Interviewer: An arginine on one of the target's strands lies where the antibody's heavy and light chains meet. The target is a cation transporter from Salicibibacter, possibly just one domain.

Its sequence: MKKIVFEIHPLTCVGCAKKIEDRFYEQSGILAINVYGQLGKILVRYDGSEINIEQLETILAELDYPIISKTTA

The starting Fv: VH: EVQLVESGAEVKKPGASVKVSCKASGYTFTSYLITWVRQAPGQGLEWMGWILPRHGNTNYAQRLQGRVTMTTDTSTSTAYMELRSLRSDDTAVYYCARISYEFDPDLNFTLDPWGQGTLVTVSS VL: DIQMTQSPSSLSASVGDRVTITCRASQSISSDLNWYQQKPGKAPKLLISAASRLQSGVPSRFSGSGSGTDFTLTISSLQPDDFATYYCQQTYDRSLTFGQGTKLEIK

Predicted complex (target, then binder):
């Protein structure tokens, strides 16, 4: 069960955090997600046998949220 | 409040199957994994597997691979665990539990809450 | 699978005693370790998460420590309500394995 933290620009719109959560949860390998919209941080716990980091990055790219940094834990 | 309520006790013969239900309430069922844990009389806790209700993907303990099936019905917020080809050493209390996570930076997983447990007795 | 080994398997102690229970993982699990308390006929109850994070409503006499492979649950002054079986559990990999348990009995 792998962990990753993405940093994006802080979210300012209502419902943007939920939109990100809903899009991630469409993928079968997402086990838990926490979106700190005001801090611009997204914590993801995922099944590395089902999904990889590039696929997680693609989700944010499709939603037009550029990744500032990523940290594996 | 979050609750898990399991089906009633069962008595089975060797070679039969059992299907235990776990009805969830008080939270968004599709947002959390459900895990099953069993405990034989006088013994410790044995993790059996988990299911992600959102997509139905599962992970089973290697010792039970091929004999266990976990499913969910999202319309009723109910998880199921089926154990086939029962043996006398499958006599145990079967718990369901929600895999919860803490919002701390570690995103740590915990088993909370637990169902009340379902006694399955396998005897000839 | 990651194997979790608890020590001791059983322990007799008196009210007021300091009790220490250990848990060793077969590989490093960082701090992805939980402690549960179980009383006869009841489901387990979460006491400690992330090796050291005390859960809400759990008495402050309970504490957890450790990281990597070696973990400790401590009860600083044993109370009558604390006689139970205690389990560690790793959440580091997909298999969520438990220790074999430590039964704490009244002396």
């Amino acid at each position: 069960m792998k962990k990753i933290v993405f940093e994006i620009h802080p979210l300012t719109c209502v419902g943007c955090a939920k939109k990100i959560e809903d899009r991630f949860y469409e993928q079968s390998g997402i086990l838990a997600i926490n979106v700190y919209g005001q801090l611009g941080k997204i914590l993801v716990r995922y099944d590395g046998s089902e999904i990889n980091i590039e696929q997680l990055e693609t989700i944010l790219a499709e939603l037009d949220y550029p990744i500032i940094s990523k940290t594996t834990a | 409040e979050v609750q898990l309520v399991e089906s009633g006790a069962e008595v089975k013969k060797p070679g039969a199957s059992v299907k235990v239900s776990c009805k969830a309430s008080g939270y968004t069922f599709t947002s959390y994994l459900i895990t099953w844990v069993r405990q034989a009389p006088g013994q410790g806790l044995e993790w059996m597997g988990w299911i992600l209700p959102r997509h139905g993907n599962t992970n089973y303990a290697q010792r039970l691979q091929g004999r266990v099936t976990m499913t969910t019905d999202t319309s009723t917020s109910t998880a199921y665990m089926e154990l086939r080809s029962l043996r006398s050493d499958d006599t145990a209390v079967y718990y369901c539990a929600r895999i919860s996570y803490e919002f701390d930076p570690d995103l740590n997983f915990t088993l909370d809450p637990w169902g009340q447990g379902t006694l399955v007795t396998v005897s000839s | 699978d990651i194997q979790m080994t608890q020590s001791p398997s059983s322990l007799s102690a008196s009210v007021g005693d300091r009790v220490t229970i250990t848990c060793r993982a077969s590989q490093s699990i960082s701090s992805d370790l939980n402690w549960y308390q179980q009383k006869p006929g009841k489901a387990p109850k979460l006491l400690i998460s992330a090796a050291s994070r005390l859960q809400s409503g759990v008495p402050s006499r309970f504490s957890g420590s450790g990281s990597g492979t070696d973990f400790t649950l401590t009860i600083s002054s044993l109370q009558p309500d604390d006689f139970a079986t205690y389990y560690c559990q790793q959440t580091y990999d997909r298999s969520l394995t438990f220790g074999q348990g430590t039964k704490l009995e009244i002396k």

With each chain numbered sequentially, what surrounds that arginine?

Designer: Heavy L107 and F109 pack against it, target R45, and light D32 forms a salt bridge with it. Nearby, CDR-H2 reaches target Y25 through S28. Every structure here is computed, and every verdict on binding comes from a predicted interface, not a measurement.

Interviewer: Is light D93I predicted to bind tighter or looser than its parent, the best design so far?

Designer: Looser. This CDR-L3 aspartate only grazes target M1, which does little to explain the drop, and the isoleucine design has no reliable pose.

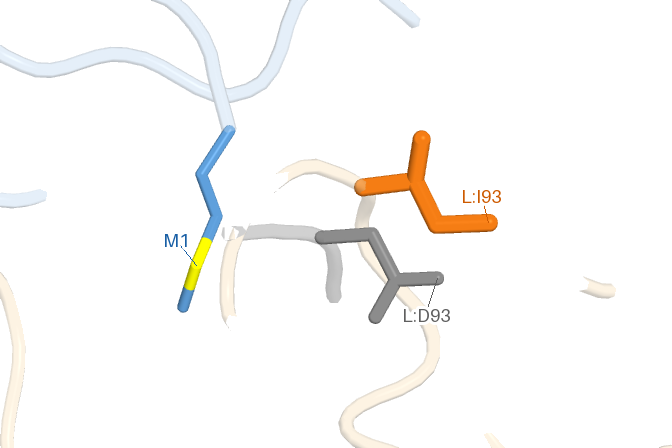
Light D93I near target M1, with the old side chain gray, the new one orange and the target blue. Each close-up shows one of several predicted models, with close polar atoms joined by dashes; the text follows the consensus of the predictions, so the two can differ.

Interviewer: How would you tag the prediction for heavy R54F, H55Q and D104Y: better, worse or tie?

Designer: Worse. In the parent, R54 rests on target Y25, H55 hydrogen-bonds to the backbone of Y25 through Q27, and D104 brushes Y36. The new placement is uncertain, and no single substitution can be blamed.

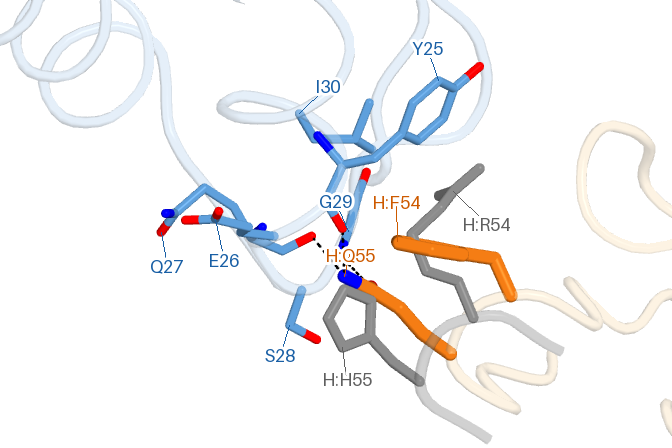
Heavy H55Q and R54F beside target Y25 through I30.

Interviewer: Tell me whether heavy H55T alone leaves predicted binding better or worse.

Designer: Worse, with no dependable pose. Besides its hydrogen bonds, histidine packs against target E26, Q27 and S28 at a helix's end. Threonine is probably too short to do both.

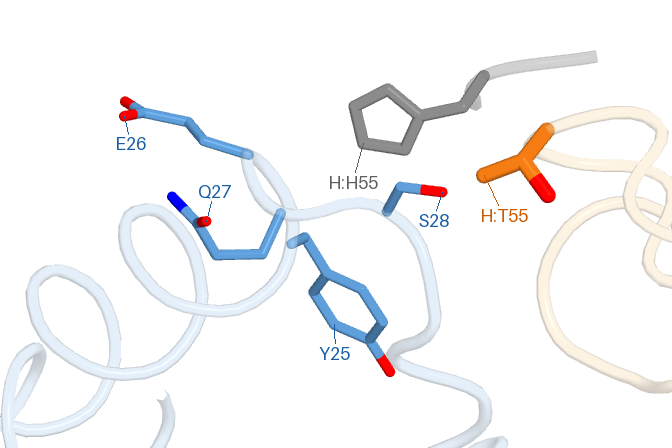
Heavy H55T beside target Y25 through S28.

Interviewer: Does heavy F109S with light Y92L and D93P do anything to modelled binding?

Designer: Yes, it weakens it, and the pose is unresolved. F109 covers target M1, A32 and R45, whereas the light residues hardly make contact. Losing that ring may cost packing, though proline could also distort CDR-L3.

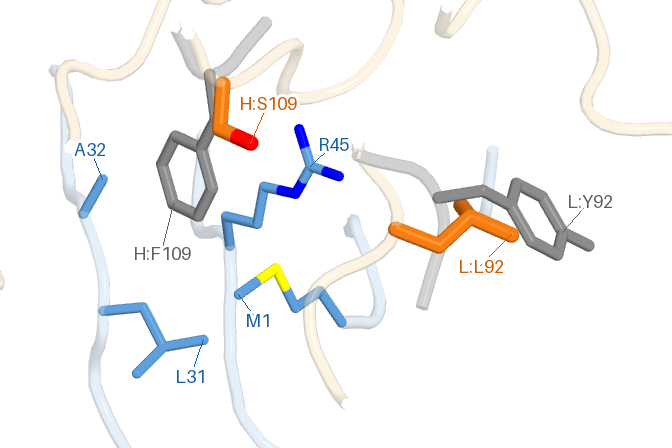
Heavy F109S and light Y92L, laid onto the parent's pose, with target M1, L31, A32 and R45.

Interviewer: Does predicted binding get worse or better with heavy F103K?

Designer: Better, most likely, so this becomes the parent. The CDR-H3 residue gives up packing on target N34 but keeps its backbone hydrogen bond to Y36. Elsewhere, heavy D106's backbone switches from target K3 to R45, and light Y92 bonds to M1. The gain may come from these shifts rather than the lysine's charge.

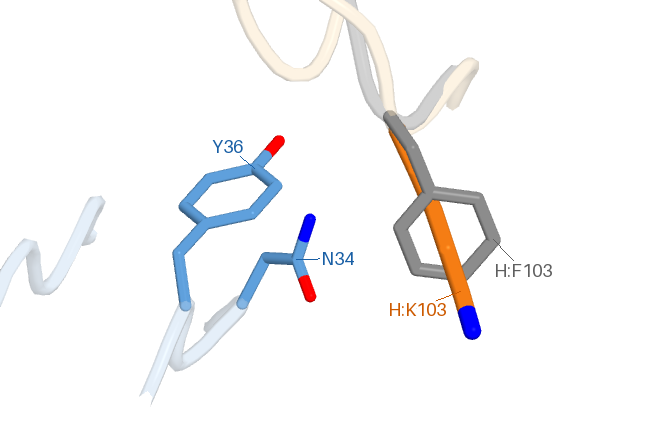
Heavy F103K with target N34 and Y36.

Interviewer: Is heavy R54S a tighter or looser binder in the model?

Designer: Far looser, and it cannot be placed with confidence. The parent's arginine lies against target Y25 and hydrogen-bonds to I30's backbone. Serine presumably lacks the reach.

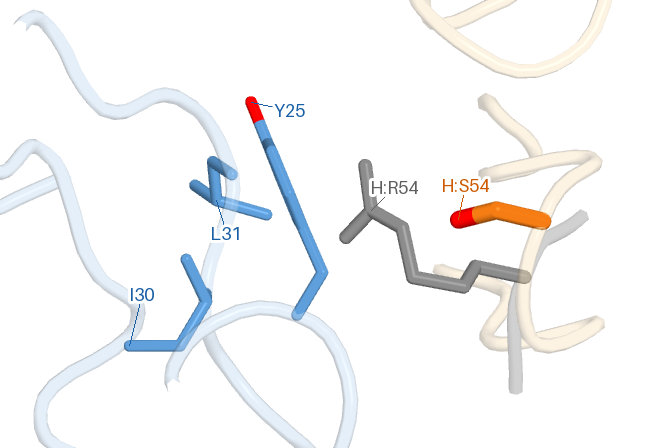
Heavy R54S with target Y25, I30 and L31.

Interviewer: Better, worse or tie for heavy D106E and L107F with light R94D?

Designer: Far worse, by prediction, with no trustworthy pose. D106 pairs with target K3, L107 nestles against A32 through N34, L43 and R45, and R94 pairs with D47. Phenylalanine might crowd the strands, and the new aspartate might repel D47.

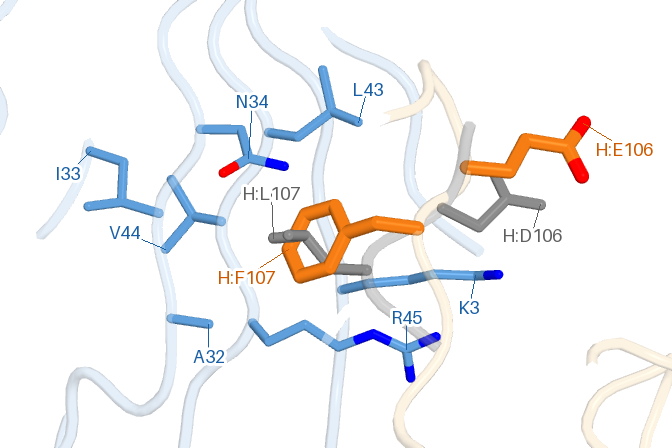
Heavy L107F and D106E with target K3, A32 through N34, and L43 through R45.

Interviewer: Where do heavy N57L and Y101F with light R94N leave predicted binding?

Designer: Better, and all three carry forward. N57 scarcely meets the target, while leucine packs against D47 and E50. F101 sits on target A32 as tyrosine does. Light 94 trades its links to D47 and S49 for hydrogen bonds to R45 and Y46's backbone. Added packing may help, but the credit is shared.

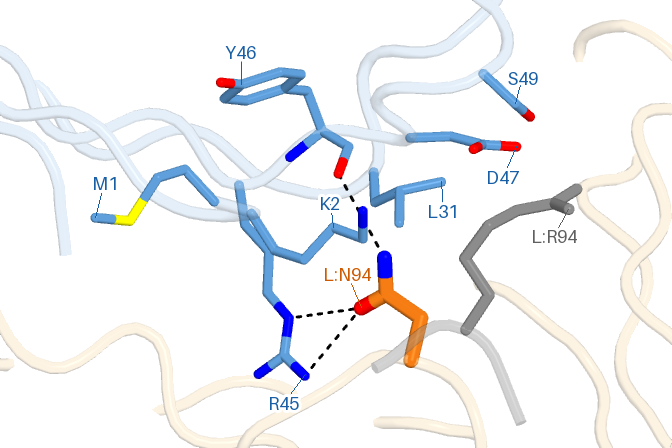
Light R94N with target R45, Y46, D47 and S49.

Interviewer: Do heavy L52I and D104Y with light Y92N change modelled binding at all?

Designer: Yes, they weaken it greatly. All three start at the fringe; I52 gains packing on target L31, and the others stay marginal. However, light D93 and N94 lose hydrogen bonds to R45, and heavy L57 leaves D47, suggesting that neighboring residues are unsettled.

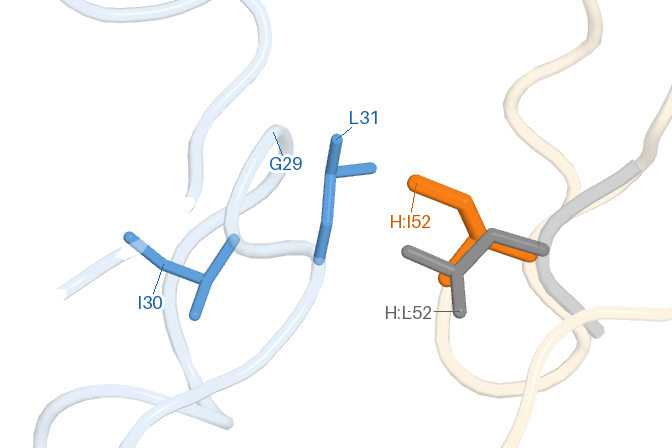
Heavy L52I with target G29, I30 and L31.

Interviewer: Is binding expected to get worse or better with heavy L33M and N108A plus light S30E?

Designer: Most likely neither, so the parent stays. In CDR-H1, methionine keeps target L31 and adds M1. E30 newly reaches A73, and A108 drops a faint contact with R45. Light D32 loses its salt bridge to K3, so gains and losses may cancel.

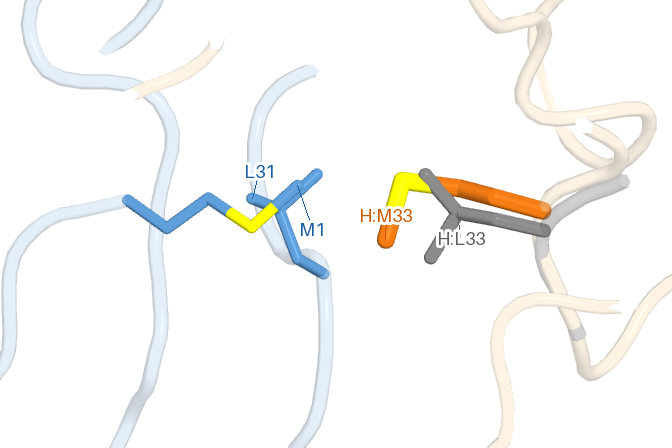
Heavy L33M with target M1 and L31.

Interviewer: And light S30E alone: tighter or looser?

Designer: Looser, the prediction says. Serine has no steady partner in CDR-L1, and glutamate only skims target A73. Light D93 and N94 again lose their bonds to R45, which may outweigh so marginal a contact.

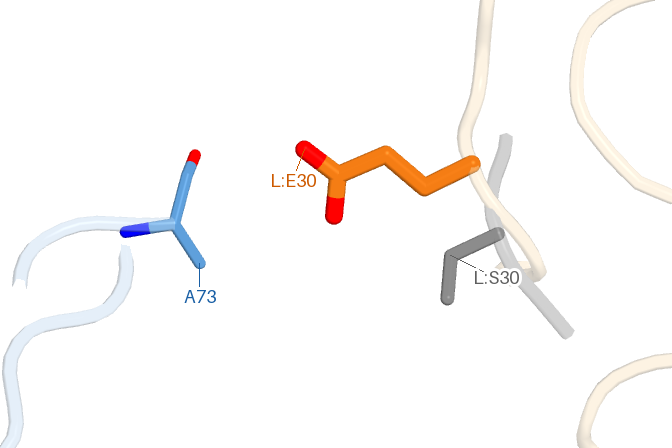
Light S30E near target A73.

Interviewer: Which tag goes to heavy D104S and P105V with light N94D?

Designer: Far worse, as computed, and the pose is in doubt. The heavy residues have little target contact, but proline may shape CDR-H3. N94 hydrogen-bonds to target R45 and Y46's backbone; aspartate cannot donate as its amide does, and would put negative charge near D47.

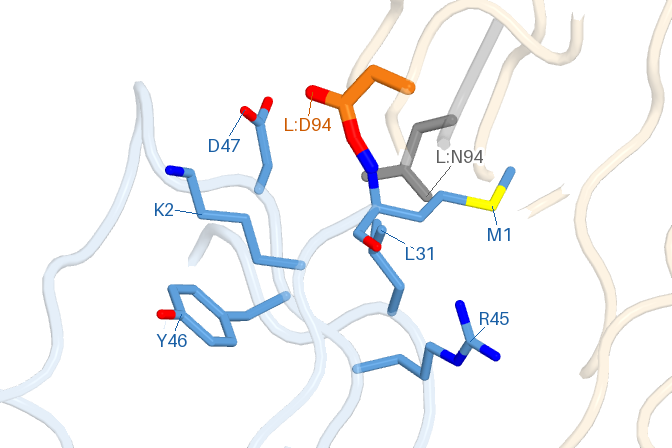
Light N94D with target R45, Y46 and D47.

Interviewer: Tell me how light D93G leaves predicted binding.

Designer: Worse. The aspartate's backbone bonds to target R45, whereas glycine merely brushes M1. Neighboring N94 also lets go of R45, and extra packing by heavy W50 and F109 apparently fails to compensate.

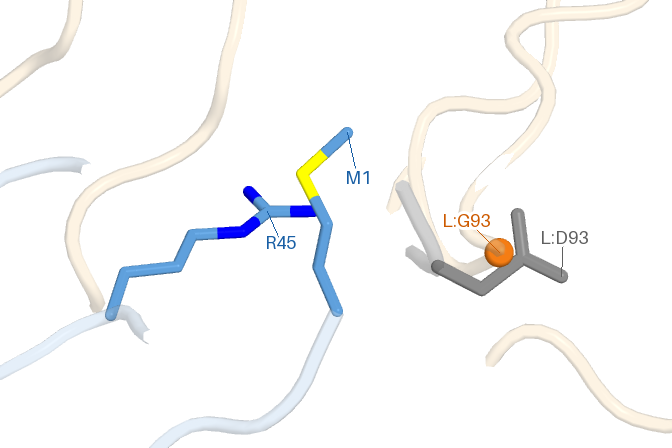
Light D93G with target M1 and R45.

Interviewer: Does heavy N108A with light S30E and D93G do anything in the prediction?

Designer: Yes, it strengthens binding, making this the parent. G93 swaps the R45 bond for a backbone-to-backbone bond with target M1, E30 packs on A73, and A108 stays peripheral. Heavy P105 and D106 gain backbone bonds to Y36 and R45. Each light substitution hurts alone, so the benefit seems to depend on context; N108A never appears by itself.

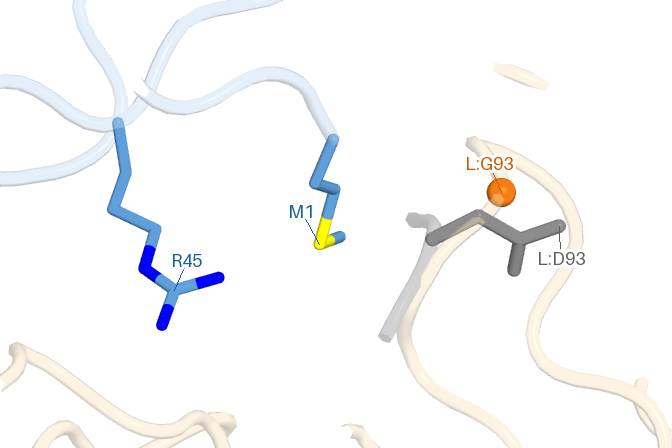
Light D93G with target M1 and R45.

Interviewer: Worse or better with heavy L57Q, F101L and L107I?

Designer: Most likely far worse, by the model. Q57 adds hydrogen bonds to target G29 and D47, L101 still meets A32, and I107 keeps leucine's partners. Heavy D106 loses its bond to R45, but the contacts hardly explain so large a fall.

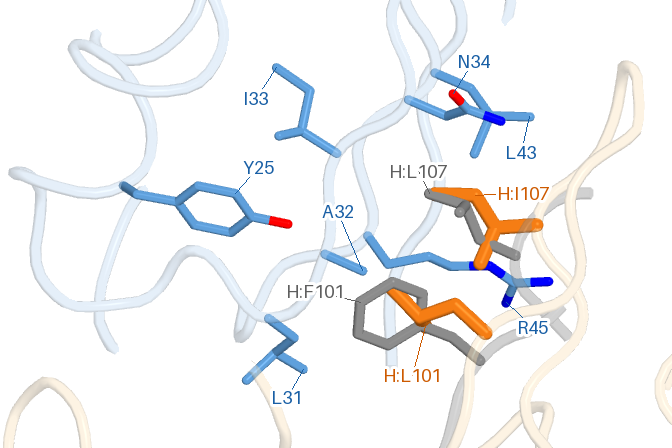
Heavy L107I and F101L with target A32 through N34, L43 and R45.

Interviewer: Is heavy R54L with light G93F and L96E predicted tighter or looser?

Designer: Far looser, with no convincing pose. Leucine cannot make arginine's side-chain hydrogen bond to target I30. G93 bonds to M1 and L96 packs against it, so bulk and charge there could also hurt.

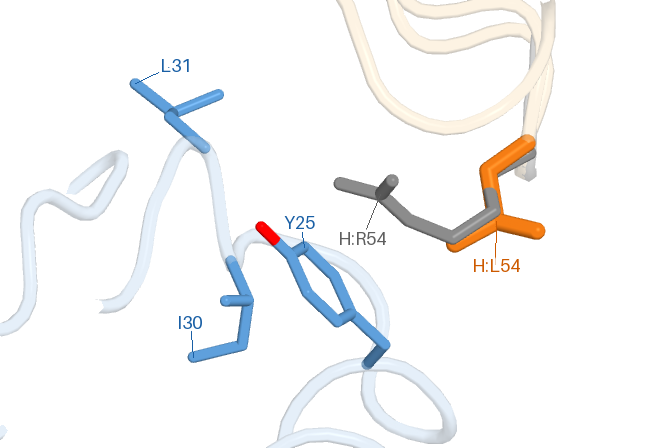
Heavy R54L with target Y25, I30 and L31.

Interviewer: Which design is best overall?

Designer: The one with heavy N57L, Y101F, F103K and N108A and light S30E, D93G and R94N. It is predicted to bind far better than the start, with moderate confidence in its interface.

Its sequence: VH: EVQLVESGAEVKKPGASVKVSCKASGYTFTSYLITWVRQAPGQGLEWMGWILPRHGLTNYAQRLQGRVTMTTDTSTSTAYMELRSLRSDDTAVYYCARISFEKDPDLAFTLDPWGQGTLVTVSS VL: DIQMTQSPSSLSASVGDRVTITCRASQSIESDLNWYQQKPGKAPKLLISAASRLQSGVPSRFSGSGSGTDFTLTISSLQPDDFATYYCQQTYGNSLTFGQGTKLEIK

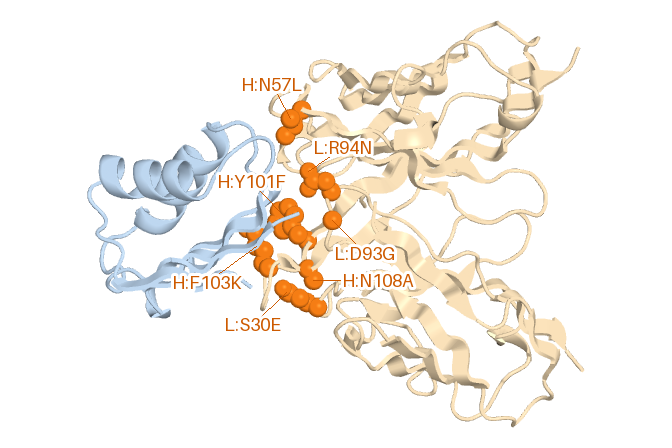
The whole final complex, with the target pale blue, the binder pale orange and the changed side chains as orange spheres.

Interviewer: What does this target want from a binder?

Designer: The predictions favor hydrophobic side chains over its strands: heavy L107 and F109 around target A32 and R45, F101 on A32, and L33 on L31. Heavy W50 and light L96 cover M1, while light D32 supplies negative charge for R45. Near target Y25, they favor heavy R54 and H55, which both pack and hydrogen-bond. Around D47, they favor uncharged heavy L57 and light N94, though these arrive together. Backbone bonds to Y36, R45 and M1 complete the interface, with lysine preferred to phenylalanine at heavy 103, and glycine at light 93 favored only in combination.

They argue against shortening heavy 54 or 55. Replacing heavy L107 or F109, or putting an acid at light 94 or 96, also looks risky, although that evidence comes only from combined substitutions.